The binder covers a stretch of β-sheet on a Pseudomonadota protein annotated as an aldehyde dehydrogenase, possibly a single domain of it. That surface mixes threonines, valines and exposed aspartates, with the N-terminus, some loops and part of a helix around its edges. The binder is a 75-residue helical minibinder that reaches it mainly through helices 1 and 3.

Target sequence: MITNQYRGRFYDVTSTVVAGGEYRGVFDVNSTSAEITDGVINEATSETYPTLEAAEDAADAAARRWIDIEADRT

Starting binder: SSIVERFEEIEDEFDEIRRAGLSVSIEELEEFLDKVEALIEDISREEPSILTKEMLYKLRRIRFIVENMIEVVAQ

In silico complex, binder last:
Amino acid sequence: MITNQYRGRFYDVTSTVVAGGEYRGVFDVNSTSAEITDGVINEATSETYPTLEAAEDAADAAARRWIDIEADRT
Amino acid sequence: SSIVERFEEIEDEFDEIRRAGLSVSIEELEEFLDKVEALIEDISREEPSILTKEMLYKLRRIRFIVENMIEVVAQ
């Protein structure tokens, strides 16, 4: 079992089917390894995708982008 | 089989269910949800560790997604 890690944050990505048969990416960002069981952000991609792989790729990019924005905030 | 082996089997079945999309039946989803919930209960009785916390976290996310799928498929 593997938890994704980026810039000291753990995050997970998956996808879910939506009405019409396409997929939406879903990601969840944890604050630290000590808080891995308590998601800080649980979000879905704004777009839908024809395959679960495409949806997960989009969720991965969105999670990393969210982490970058948060880490760069002062 | 071990808790880790059961978890890996659930992850594989979750992938299959997601790939089936709208073709999966409510009955299949409910049976799968029962497996997920049973494992959550069993792991919750174990000594806490980094591994068990990670499995519980992922299982709770899987449960949430499957519950939402049931609503979508029920259309």

The structures and binding effects here, however plausible, are computed rather than measured. Each trial modifies the template, meaning the best design so far, and its substitutions carry forward only if the variant beats that template.

## Trial 1: Y57L/R61E

Y57L/R61E is a large predicted loss for binding. On binder helix 3, Y57 hydrogen-bonds to target D28 and N30, while R61 forms salt bridges with target D12 and D28. Leucine cannot make those hydrogen bonds, and glutamate would face two like charges. Repulsion is a reasonable guess, but the variant cannot be placed reliably on the target.

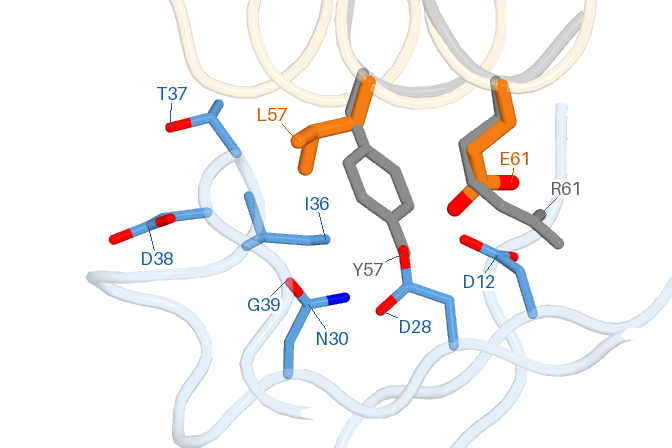
Y57L/R61E overlaid on the template pose near target D12, D28 and N30, with old side chains gray, new ones orange and target residues blue. Throughout, dashed lines are the polar contacts of just the one model drawn; a bond that most other predictions lack is treated as absent in the text.

## Trial 2: R19K/L22Y/R61Y

Carrying R19K/L22Y/R61Y, the modelled complex appears far less stable than the template. Binder R19 pairs with target E53, and loop residue L22 rests against target V17 and G21. No dependable pose emerges, but tyrosine may crowd that loop contact, and at 61 it removes the charge facing the aspartates.

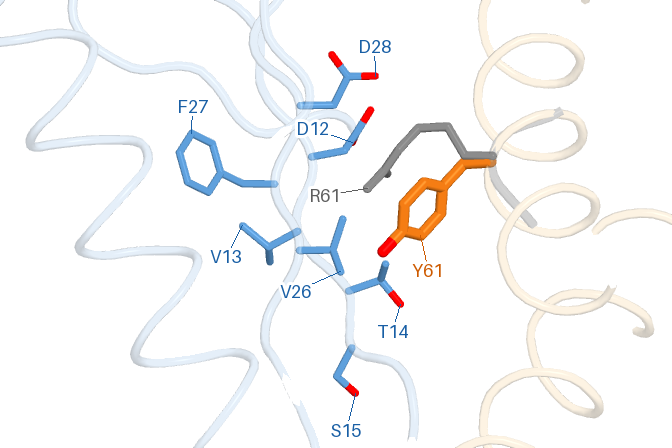
R61Y overlaid on the template pose near target D12, T14 and D28.

## Trial 3: G21Y/Y57K

Once G21Y/Y57K is in place, the binder is predicted to bind much more loosely. Binder G21 sits in a loop that grazes target V17 and Y23, where a ring may not fit. Lysine at 57 also gives up the aromatic packing against target I36 and T37. The variant's placement is uncertain, and either change could be responsible.

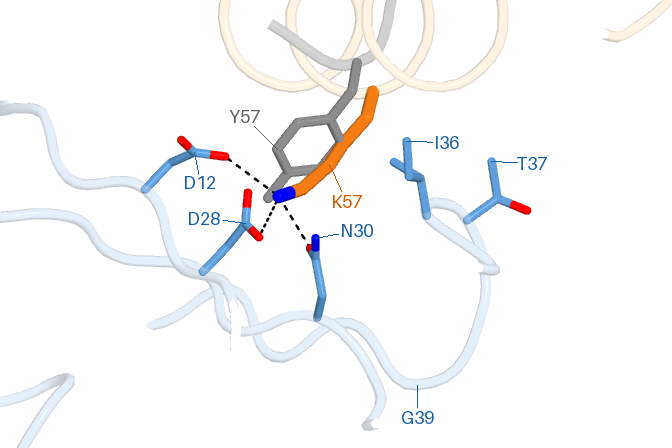
Y57K beside target D28, N30 and I36.

## Trial 4: R18Q/Y57Q

Flagging R18Q/Y57Q: probably tighter than the template, by prediction. On helix 1, Q18 gives up arginine's salt bridge to target E56 but hydrogen-bonds to target T14 and the S15 backbone, keeping the Y23 and L52 contacts. A neutral amide plausibly suits this polar strand.

Binder Q57 retains only the packing against target I36. Elsewhere, binder K58 trades its salt bridge with target D12 for a hydrogen bond to target T3, and target M1 meets binder R61 instead of F7. Neither substitution can be credited alone, and both enter the template.

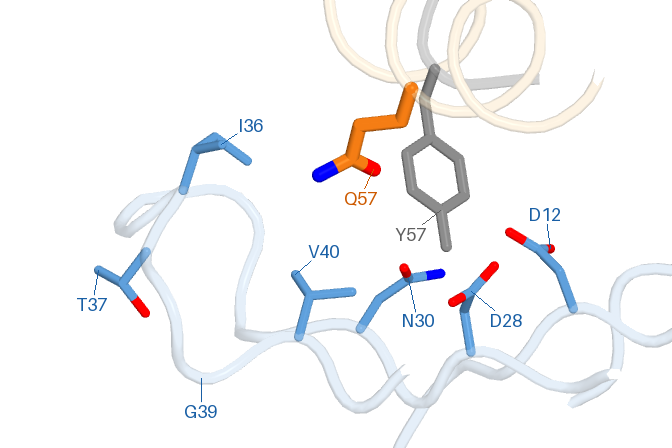
Y57Q beside target D28, N30 and I36.

## Trial 5: F14S/Q18M/G21V/F64R

F14S/Q18M/G21V/F64R is a heavy computed loss for binding. Methionine cannot reproduce Q18's side-chain hydrogen bonds to the target strand. Binder F14, G21 and F64 only brush the target, so their replacement might act through the binder's own shape. Without a trustworthy pose, both ideas remain conjecture.

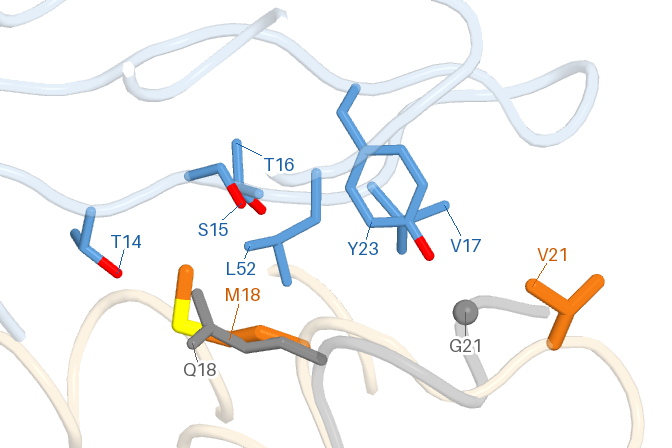
Q18M/G21V overlaid on the template pose near target T14, S15, V17 and Y23.

## Trial 6: G21L/I65Q

With G21L/I65Q, the predicted complex looks much less stable than the template. Binder I65, on helix 3, lies against target T14 and T16, whose methyl groups offer a small nonpolar patch. Glutamine probably suits it less well, although the loop also loses its flexible glycine. No clear binding mode is found.

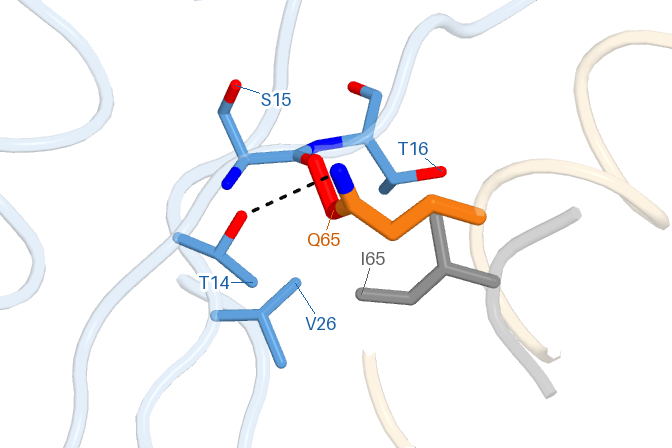
I65Q beside target T14, T16 and V26.

## Trial 7: Q18K/I65V

Once it carries Q18K/I65V, the binder is expected to hold the target far more loosely. K18 gains a salt bridge to target E56 but loses the hydrogen bond to the target S15 backbone. V65, one carbon smaller than isoleucine, now scarcely reaches target T14 and T16. The new charge pair apparently cannot cover those losses.

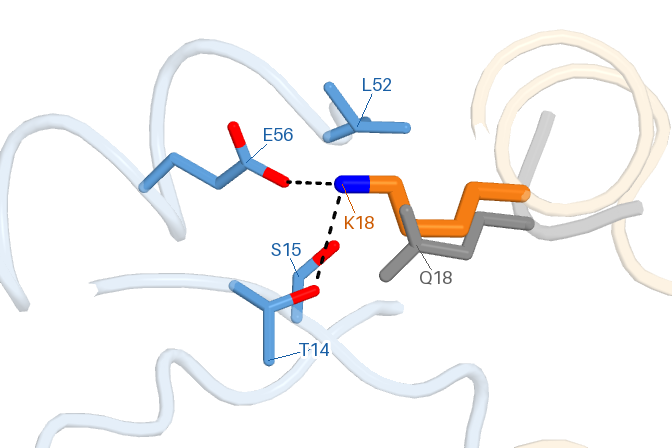
Q18K beside target T14, S15, L52 and E56.

## Trial 8: Q57R/I65E

Flagging Q57R/I65E: probably looser than the template, as modelled. R57 adds a salt bridge to target D12 and a hydrogen bond to target N30. Binder E65 and N68 both hydrogen-bond to target T16, but the isoleucine's packing is gone. The added polar contacts may not repay the cost of stripping water from a carboxylate.

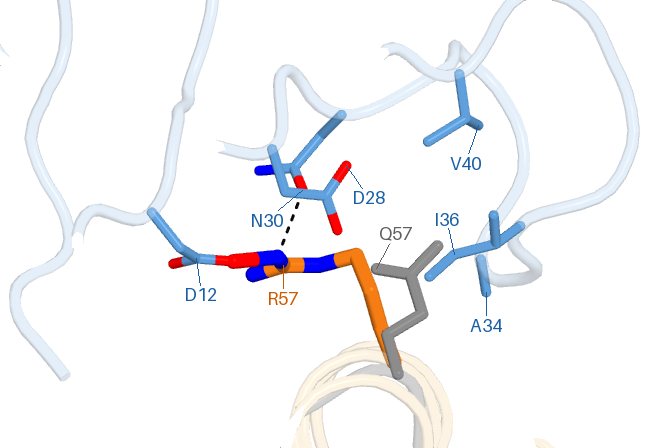
Q57R beside target D12, N30 and I36.

## Trial 9: F14Q/R19M/L22I

F14Q/R19M/L22I is a major loss for predicted binding. Methionine cannot keep R19's salt bridge to target E53, and isoleucine branches differently from the leucine fitted against target V17. F14Q may also loosen the binder's internal packing. The pose is too uncertain to tell these apart.

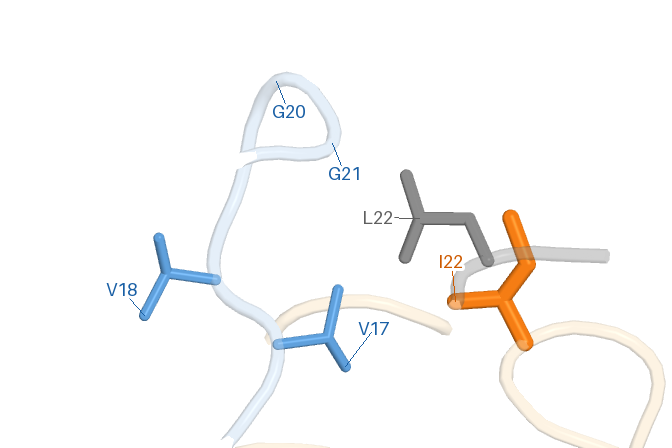
L22I beside target V17, V18 and G21.

## Trial 10: Q18E/L22S/Q57N/I65L

Carrying Q18E/L22S/Q57N/I65L, the computed complex appears far less stable than the template. Position 18 loses its side-chain hydrogen-bond donor, 22 loses its nonpolar bulk, 57 shortens and 65 changes shape. All four touch the target in the template, so modest changes may add up, though there is no reliable pose to check.

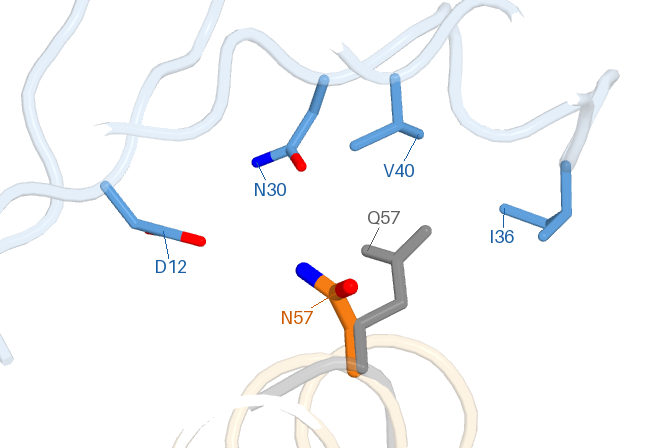
Q57N overlaid on the template pose near target D12, N30 and I36.

## Trial 11: Q18K/I50V

With Q18K/I50V installed, the binder is predicted to bind more loosely. K18 again exchanges the target S15 backbone bond for a salt bridge to target E56. Binder position 50 makes no lasting contact either way, which points toward lysine as the problem. The drop is smaller than in trial 7, suggesting that I65V does additional harm there.

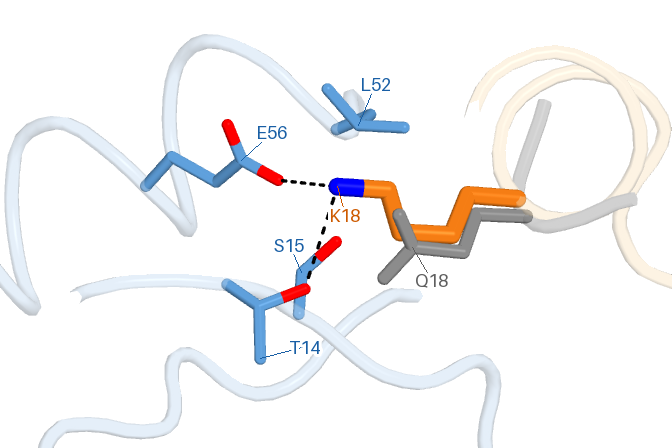
Q18K with target T14, S15, L52 and E56.

## Trial 12: V4E/K53G/E54S

Flagging V4E/K53G/E54S: the prediction is probably tighter binding than the template's. None of the three replaced residues holds a steady target contact in the template. Afterward, G53 and S54 on helix 3 just skim target I36, while E4 stays out of contact. The contacts do not explain the gain, but all three substitutions carry forward.

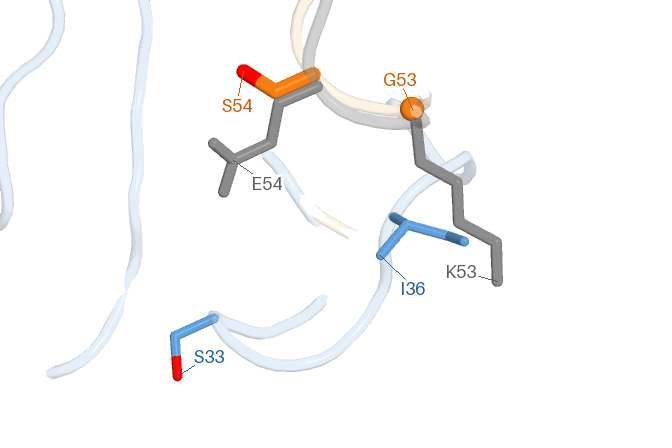
K53G/E54S beside target S33 and I36.

## Trial 13: E30D/M69T

E30D/M69T is a predicted gain for binding. Binder position 30, on helix 2, stays off the interface, and T69 on helix 3 leans on target V17 just as methionine does. A shorter side chain might lose less freedom on binding, but the contacts reveal no clear cause. Both join the template.

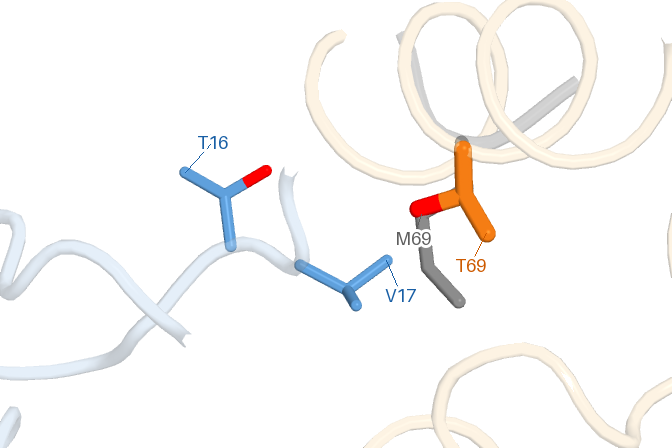
M69T beside target T16 and V17.

## Trial 14: E11M/S23N/I62A/F64E

Carrying E11M/S23N/I62A/F64E, the modelled complex appears more stable than the template. On helix 1, M11 packs against target M1, which glutamate only grazes. Binder D15 gains a hydrogen bond to that methionine's backbone, and binder I50 now meets target A34. N23, A62 and E64 make no persistent target contact. Better cover of the target's N-terminus is a plausible explanation, though nothing isolates it. All four are kept.

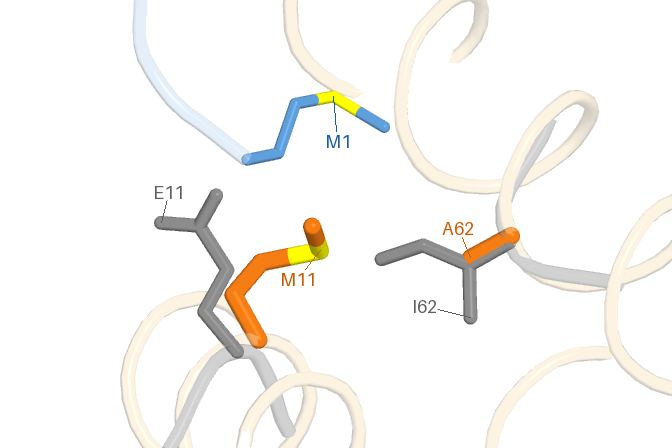
E11M/I62A beside target M1.

## Trial 15: I3L/G53K/Q57Y/I65M

Once I3L/G53K/Q57Y/I65M is introduced, the binder is expected to bind much more loosely. L3 stays off the interface, K53 reaches target T37, and Y57 keeps the contacts with target D28 that Q57 makes in this template. M65 shifts from target T16 to T14 and V26. Meanwhile, binder Q18 loses a hydrogen bond to target S15, and binder R61 leaves target M1. The larger side chains may be nudging the whole interface out of position.

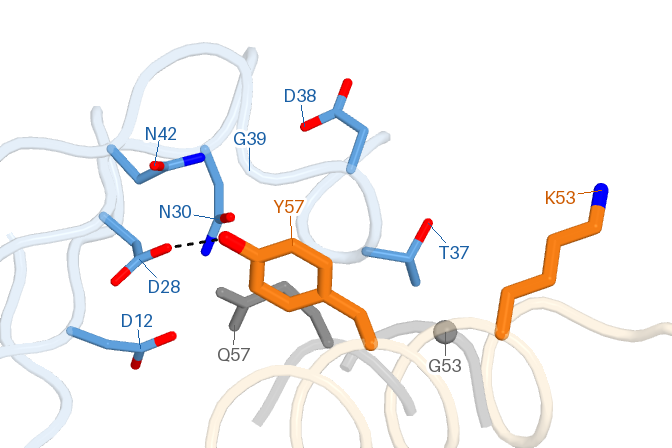
G53K/Q57Y beside target D28, N30 and T37.

## Trial 16: F14W/R19V/R60M

Flagging F14W/R19V/R60M: probably far looser than the template, as computed. All three positions touch the template's target surface only lightly, so direct contacts explain little, and the variant has no convincing pose. Tryptophan may be too bulky, valine is a poor helix former, and losing two arginines could matter against an acidic target. The template stands.

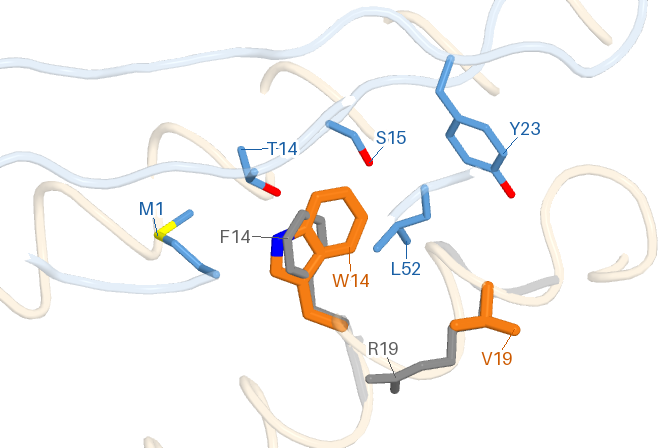
F14W/R19V overlaid on the template pose near target M1, T14, Y23 and L52.

## What this target wants

The best design comes from trial 14 and is predicted to bind far better than the start. It combines R18Q/Y57Q, V4E/K53G/E54S, E30D/M69T and E11M/S23N/I62A/F64E.

Final binder: SSIEERFEEIMDEFDEIQRAGLNVSIEELDEFLDKVEALIEDISREEPSILTGSMLQKLRRAREIVENTIEVVAQ

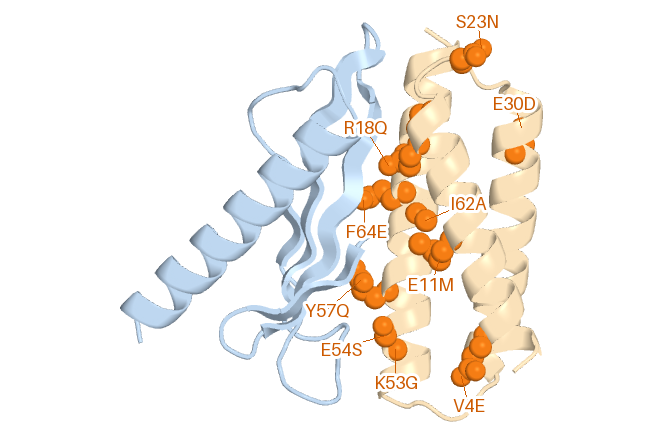
The final complex, with the target pale blue, the binder pale orange and side chains that differ from the start as orange spheres.

The predictions favor a few well-placed polar groups. Binder Q18 offers a neutral amide to target T14 and S15, Q57 hydrogen-bonds to target D28, and R61 supplies a positive charge to the same aspartate. Binder M11, D15, K58 and R61 surround target M1, with K58 also bonding to target T3.

Along the strand, they favor closely fitted nonpolar surfaces: binder I65 on target T16, binder L22 and T69 on target V17, and binder V72 on target V18.

They disfavor lysine at binder position 18, despite its extra salt bridge. Every variant replacing binder F14, R19, G21, L22, R61 or I65 also fares worse, always alongside other substitutions, so these are positions to treat cautiously rather than proven requirements. In particular, avoid trading existing packing or a strand hydrogen bond for a new charge pair.